# Substitutions in a minibinder against a Bacteriovorax DUF3347 protein

The binder covered a surface formed mainly by loops and short stretches of strand near the target's C-terminus, where nonpolar side chains lay beside exposed backbone and positively charged residues. The target was a DUF3347 domain-containing protein from an unclassified Bacteriovorax, and the binder had 85 residues. Structures and binding outcomes were all computed, and nothing was measured.

Target sequence: MKKILVLIILGFSIFAKEAVDPKTKKLLIKSLETNEKLHESYFSYDVKKVVDVKKDLVKSLTKVEHKKIKPIIKNAIKYLKKIANSNSRDDNNKYYHFANVYLIRVINKFDLGEKYQAYYCPMVRKKWIQDISKKEKVHNPYDPTMPHCGGRL

Starting binder: SAAERLRRALERLERSVDPRDPADAFRRFTELMERFLADEPEPIREIYRSGQEYLRPARGRPGFVEPMFPMGAGMVDLMENPADQ

This is the structural model for those sequences.
Amino acid sequence: MKKILVLIILGFSIFAKEAVDPKTKKLLIKSLETNEKLHESYFSYDVKKVVDVKKDLVKSLTKVEHKKIKPIIKNAIKYLKKIANSNSRDDNNKYYHFANVYLIRVINKFDLGEKYQAYYCPMVRKKWIQDISKKEKVHNPYDPTMPHCGGRL
Amino acid sequence: SAAERLRRALERLERSVDPRDPADAFRRFTELMERFLADEPEPIREIYRSGQEYLRPARGRPGFVEPMFPMGAGMVDLMENPADQ
Repeated sequence: MKKILVLIILGFSIFAKEAVDPKTKKLLIKSLETNEKLHESYFSYDVKKVVDVKKDLVKSLTKVEHKKIKPIIKNAIKYLKKIANSNSRDDNNKYYHFANVYLIRVINKFDLGEKYQAYYCPMVRKKWIQDISKKEKVHNPYDPTMPHCGGRL
Repeated sequence: SAAERLRRALERLERSVDPRDPADAFRRFTELMERFLADEPEPIREIYRSGQEYLRPARGRPGFVEPMFPMGAGMVDLMENPADQ
């Protein structure tokens, strides 16, 4: 009886995400909405639009002051700032992937709702985040010849 | 580990396939991946199926073999690090 109760409590704790204050949660959800626009900007890949939207995402992420989240966000910002008009798509894809890795750490550790989830395609070996409420369509931002390659982590 | 055993099996398979016979290479690759992924969680297996969709023999041109082994390496990477922290 006590062993069963302890296993239930430990199991729940293993899967529980940390709650965040409403202000931080709102800021992060707005950042994830902007990241969805950045994800969409990769579909037809207009590099000028990619750079413009990533600037908006950097501005949004910079507003986050949460003591545990801010250090993770700083790493995402570092890689987002490397995305540039002069880069090849492969380089911008690499930097976008690294930024997503840090944003995924945030969505995996903190309760930001269920709308935005992490994805992976083994063909490109890169991760991203997308909105799952759009009928569970997988849309790979890295390779336009494989738009449906990937699955939710 | 399962990931390391898959990596070694993929390396051996890559050396033995004939890139001029992509149907046989695809069949052997598929059989190997299905065997190694049989006990993996459904999210990992679903990720594999999504990538495999782009390897099907309907795309059987010379060089089709090349995407298989990079994709296999992508699955090994996932199996080594299934959760991000």

In binder helix 3, Ile47 lay against target Tyr120, Pro122 and Gly151, and Ser50 hydrogen-bonded to the backbone of target Gly150. Binder Tyr54 covered target Met146 to Cys149, while Leu55 met target Met123. Helix 4 placed Met71, Gly74, Met75, Asp77 and Leu78 along the target stretch from Tyr120 to Arg125.

Each variant was compared with the parent sequence, the best design up to that point. All substitutions were in the binder.

## Leu55Met, Asp77Trp and Leu78Tyr

This variant was predicted to bind far more weakly, and the parent was kept. Leu55 had contacted target Met123, Asp77 had formed a salt bridge with target Arg125, and Leu78 had rested against target Tyr120. The variant could not be placed reliably on the target. Losing the charge pair and enlarging adjacent helix 4 side chains were both plausible causes.

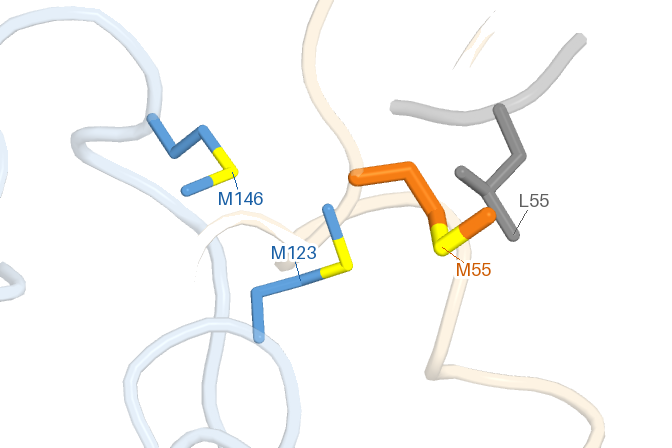
Leu55Met overlaid on the earlier pose near target Met123 and Met146, with the old side chain gray, the new one orange and target residues blue. In every panel, a dashed line is a polar contact in that particular model; the discussion ignores those that don't recur across predictions.

## Met71Ala

Met71Ala alone made the modelled interaction much weaker and was discarded. Met71 had reached from helix 4 to target Pro122 and Met123, whereas the alanine variant had no dependable bound arrangement. This parent apparently needed the nonpolar contact that the longer side chain supplied.

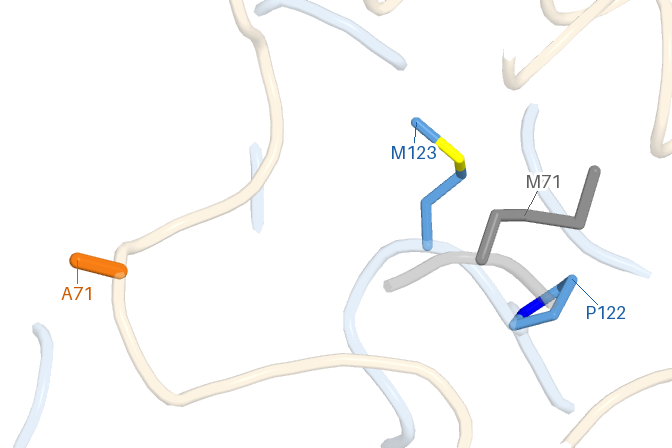
Met71Ala overlaid on the earlier pose beside target Pro122 and Met123.

## Pro70Asn

Pro70Asn was predicted to improve binding, and the variant became the parent sequence. The proline in helix 4 had only grazed target Pro122 and Arg125. Asparagine hydrogen-bonded to Arg125 and to the backbone of target Met123, probably because its amide can both donate and accept hydrogen bonds, which a proline ring cannot. Elsewhere, binder Asn81 gained a backbone hydrogen bond to target Lys127, and binder Tyr54 lost contact with target Pro147.

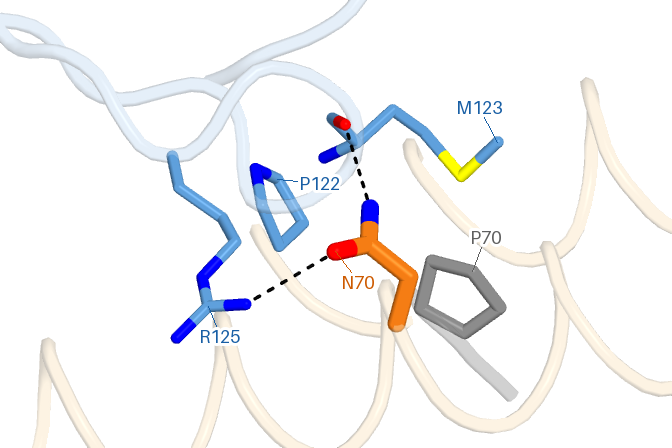
Pro70Asn with target Pro122, Met123 and Arg125.

## Tyr54Phe, Leu55Gln and Asp77Leu

Predicted binding was far weaker with these substitutions, which were not retained. No reliable complex emerged. The changes removed the hydroxyl of Tyr54, a residue that had hydrogen-bonded to the target His148 backbone, put a polar group where Leu55 had met target Met123, and eliminated the charge that paired with target Arg125. Any of these could have contributed.

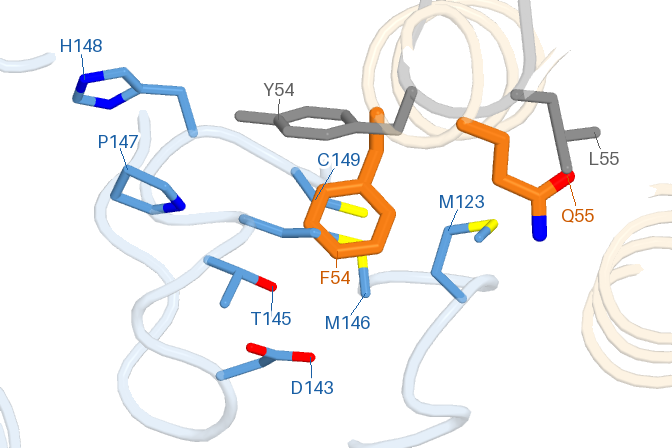
Tyr54Phe and Leu55Gln overlaid on the earlier pose near target Met123 and Met146 to Cys149.

## Thr30Val

Thr30Val left the modelled interaction essentially unchanged, so the parent stood. Neither residue at this helix 2 position made persistent contact with the target, which probably explained why exchanging a hydroxyl for a methyl mattered little.

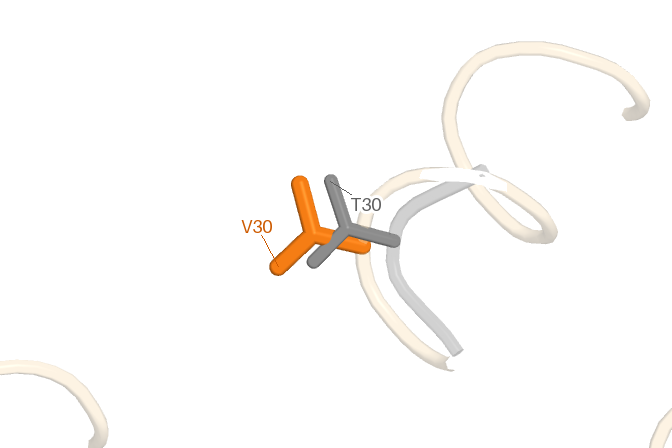
Thr30Val, with no target residue close enough to be drawn.

## Gly51Ala, Ala58Gly and Met71Ala

This variant was expected to bind about as well as the parent and was not adopted. The added methyl at position 51 in helix 3 turned a marginal contact with target Pro122 and Met123 into close packing, while Ala71 largely withdrew from the same residues. Position 58 stayed off the interface, and binder Tyr54 regained target Pro147. Met71Ala was tolerated this time, perhaps because Ala51 or the inherited Asn70 compensated.

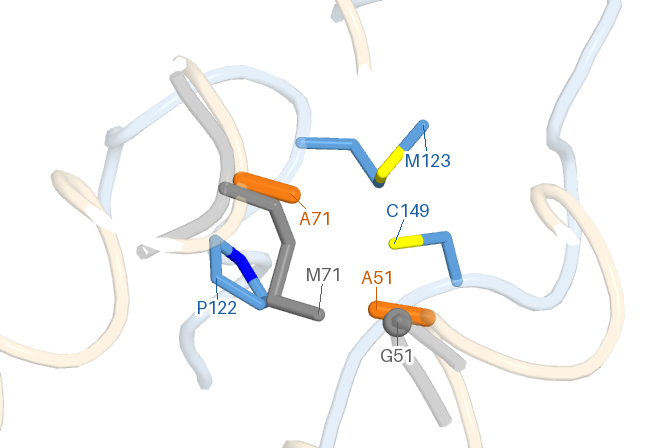
Gly51Ala and Met71Ala with target Pro122, Met123 and Cys149.

## Pro57Arg, Glu66Lys and Met71Ala

Predicted binding held about level, and the parent was again kept. Positions 57 and 66 had no lasting target contact before or after. Ala71 retained target Met123 but lost Pro122, and binder Asn70 lost its hydrogen bond to the Met123 backbone. Tolerance of Met71Ala therefore did not require Ala51. Both tolerant variants carried Asn70, suggesting that it reduced the dependence on Met71, although the accompanying substitutions left this uncertain.

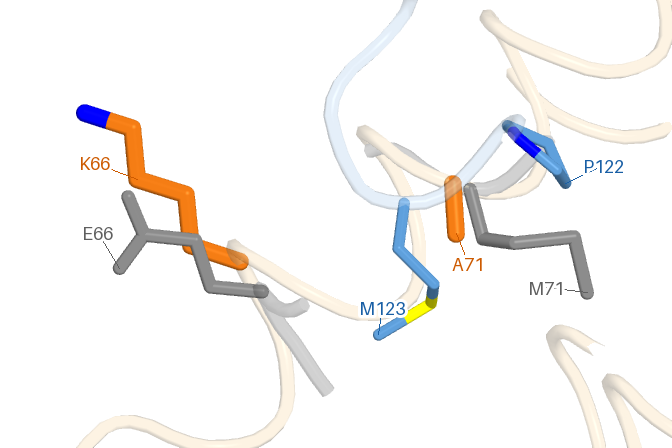
Met71Ala and Glu66Lys, shown with target Pro122 and Met123.

## Ile47Gln, Asn81Tyr and Ala83Arg

Together these substitutions were predicted to impair binding, and they were dropped. Gln47 hydrogen-bonded to the backbone of target Tyr120 and Gly151 and touched Gly150, but gave up isoleucine's contact with Pro122. In the binder's terminal loop, Tyr81 exchanged a backbone hydrogen bond to target Lys127 for a hydrogen bond to Asn108 and packing against Lys127 and Leu153. Arg83 lost the backbone hydrogen bond that alanine had made to target Asn108. The new polar contacts may not have repaid the cost of burying an amide in place of isoleucine.

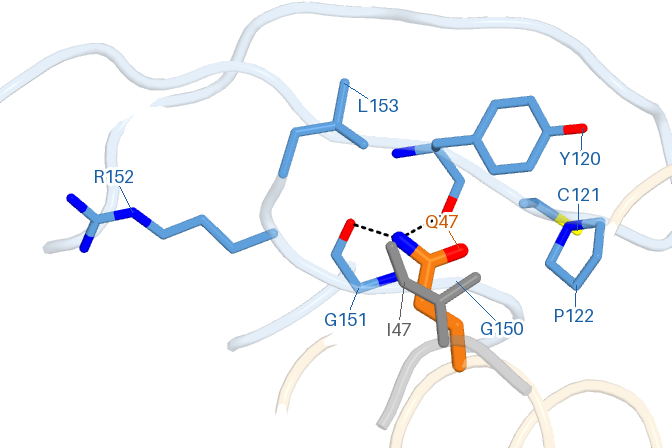
Ile47Gln among target Tyr120, Pro122, Gly150 and Gly151.

## Ile47Trp, Gly74Val and Met75Val

The modelled interaction became much weaker, and the variant was rejected. Its position on the target was unresolved. In the parent, Gly74 approached closely enough to form a backbone hydrogen bond with target Tyr120, while Ile47 and Met75 both contacted target Pro122. Tryptophan or a side chain at position 74 could have crowded this region, and β-branched valines also suit helices poorly.

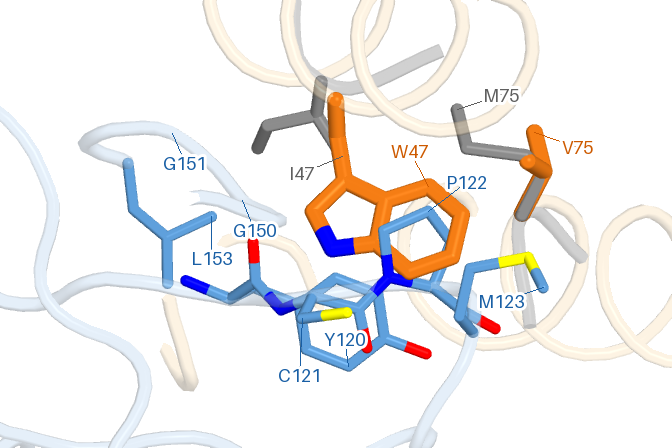
Ile47Trp and Met75Val overlaid on the earlier pose near target Tyr120, Pro122 and Gly151.

## Pro43Leu, Met71Val and Ala73Pro

This variant was expected to be a far weaker binder and was not carried forward. No trustworthy binding geometry was obtained. Pro43 and Ala73 had only skimmed target Arg152 and Arg125, respectively, while Met71 had covered target Pro122 and Met123. Since this parent had tolerated a shorter residue at 71, distortion of helix 4 by proline or valine seemed likelier than lost packing alone.

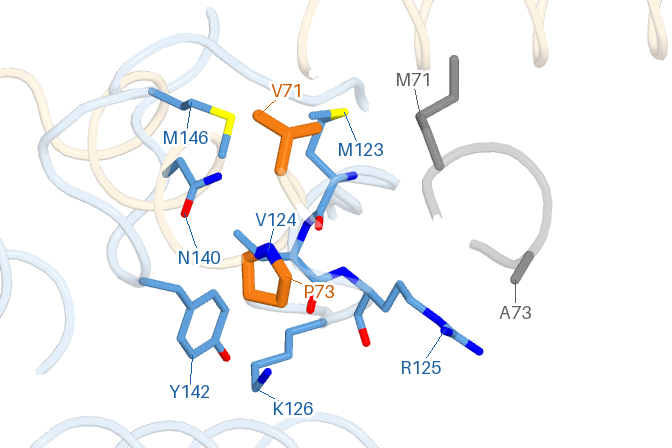
Met71Val and Ala73Pro overlaid on the earlier pose near target Met123 and Arg125.

## Tyr54Trp, Leu55Ile and Asp77Phe

These substitutions sharply weakened predicted binding, leaving the parent in place. Trp54 covered target Met146 to Cys149 but lacked tyrosine's hydrogen bond to the His148 backbone. Ile55 still met target Met123, and Phe77 lay against target Tyr120 instead of pairing with Arg125. Added aromatic surface apparently could not replace the lost polar interactions, though no substitution was isolated.

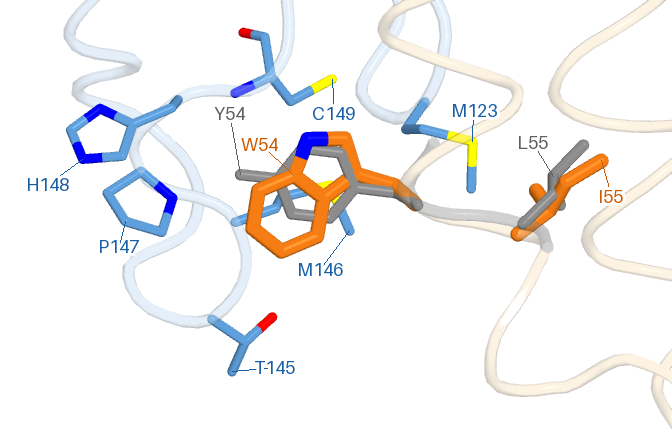
Tyr54Trp and Leu55Ile with target Met123 and Met146 to Cys149.

## Asn70Ser, Leu78His and Asn81Gln

The modelled interaction weakened, and the variant was set aside. Ser70 only brushed target Pro122 and Arg125, making neither of asparagine's hydrogen bonds, probably because it was too short. His78 preserved contact with target Tyr120, Gln81 lost the backbone hydrogen bond to target Lys127, and binder Ser50 gained contact with target Cys149. The result was consistent with the earlier benefit of Asn70.

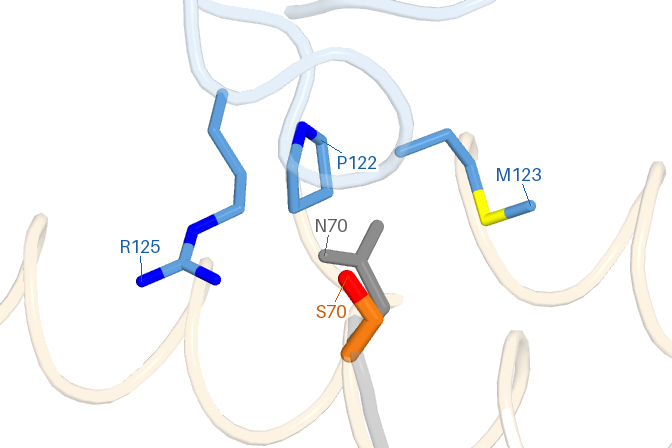
Asn70Ser with target Pro122, Met123 and Arg125.

## Ala73Glu

Ala73Glu made no clear difference to predicted binding and was not adopted. Glutamate in helix 4 formed a salt bridge with target Arg125, which alanine had scarcely reached. That arginine was already engaged by binder Asn70 and Asp77, so another partner may have added little.

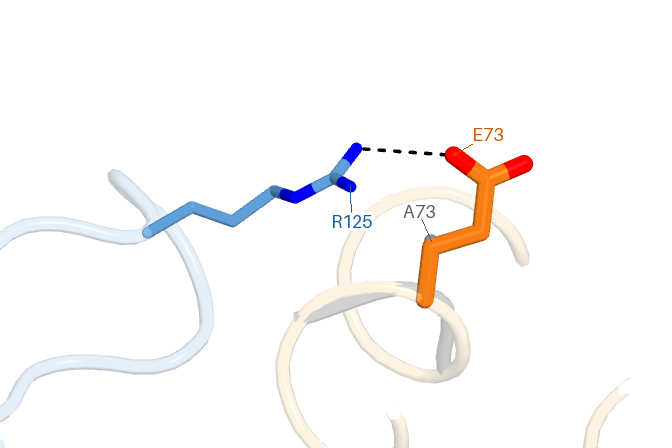
Ala73Glu beside target Arg125.

## Pro43Met, Tyr54Phe and Gly74Leu

Binding was predicted to be far weaker for this combination, which was discarded. The complex could not be modelled with confidence. Pro43 had been peripheral, near target Arg152, but Tyr54 and Gly74 had hydrogen-bonded to target His148 and Tyr120, respectively. Phenylalanine lacks the hydroxyl, and leucine may have obstructed the close approach that glycine allowed.

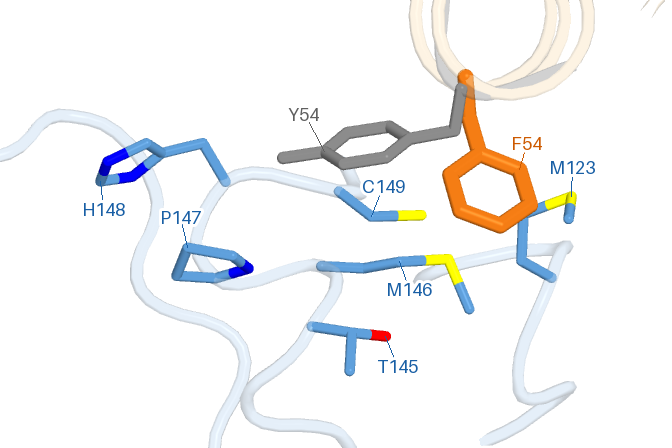
Tyr54Phe overlaid on the earlier pose near target Met123 and Met146 to Cys149.

## Ile47Val, Leu78Phe and Pro82Val

This variant was expected to bind much more weakly, so the parent remained. Val47 kept target Pro122 and Gly151 but no longer reached Tyr120, while Phe78 contacted both Tyr120 and target Leu153. Val82 lost proline's light contact with target Lys127 and Leu153, and binder Asn81 lost its hydrogen bond to Lys127. Binder Ser50 and Tyr54 gained contact with target Cys149 and Pro147, respectively. These mixed changes did not readily explain so large a decline.

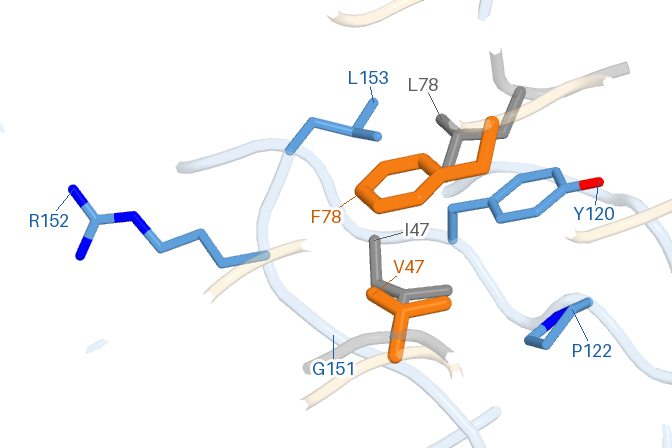
Ile47Val and Leu78Phe with target Tyr120, Pro122, Gly151 and Leu153.

## Gly51Ala, Pro67Ala and Ala73Glu

Predicted binding was stronger with these substitutions, and all were retained. Ala51 sat snugly against target Pro122 and Met123, which glycine had hardly reached, and Glu73 paired with target Arg125. Position 67 made no persistent target contact, although replacing its proline may have steadied helix 4. Binder Tyr54 regained target Pro147, while binder Asn81 lost its hydrogen bond to target Lys127. Ala73Glu had been neutral alone and Gly51Ala had appeared in a neutral combination, so no single substitution could be credited.

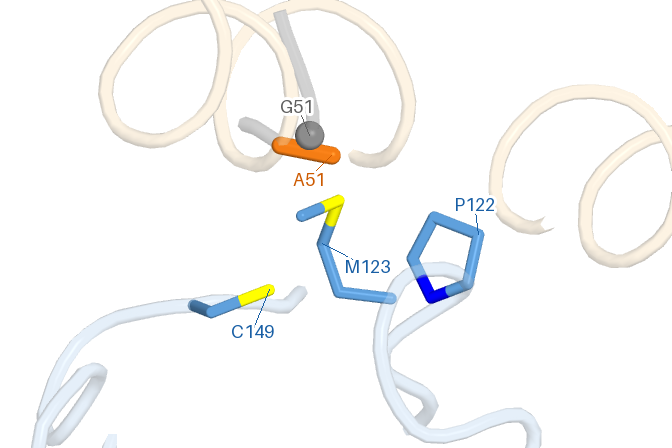
Gly51Ala with target Pro122, Met123 and Cys149.

## The resulting design

The best design carried Gly51Ala, Pro67Ala, Pro70Asn and Ala73Glu. It was predicted to bind far more strongly than the starting binder, with a confidently modelled interface that also included a salt bridge from binder Asp84 to target Lys127.

Final binder: SAAERLRRALERLERSVDPRDPADAFRRFTELMERFLADEPEPIREIYRSAQEYLRPARGRPGFVEAMFNMGEGMVDLMENPADQ

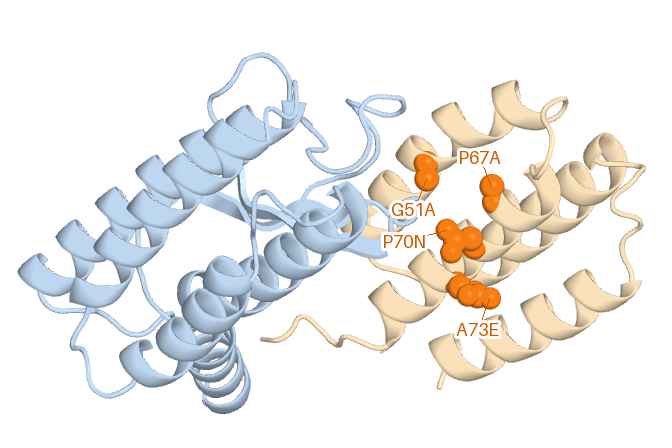
The final complex, with the target pale blue, the binder pale orange and side chains that differ from the start as orange spheres.

## What the predictions favored

The predictions favored nonpolar cover over target Tyr120, Pro122 and Met123, supplied by binder Ile47, Ala51, Leu55, Met71, Met75 and Leu78, with glycine at 74 allowing close approach. The target loop from Met146 to Gly150 was matched by Ser50 and Tyr54, whose hydroxyl-bearing side chains suited its exposed backbone. Around target Arg125, the clearest gain came from an amide at position 70, alongside the acidic Asp77. Glu73 was compatible but not beneficial alone.

The predictions disfavored variants that removed the charge at 77, replaced Tyr54 or Ile47, added a side chain at 74, shortened Asn70 or put proline at 73. Those changes were all tested in combinations, so their individual costs remained uncertain. Shortening Met71 was very costly in the starting binder and was tolerated only in variants that carried Asn70.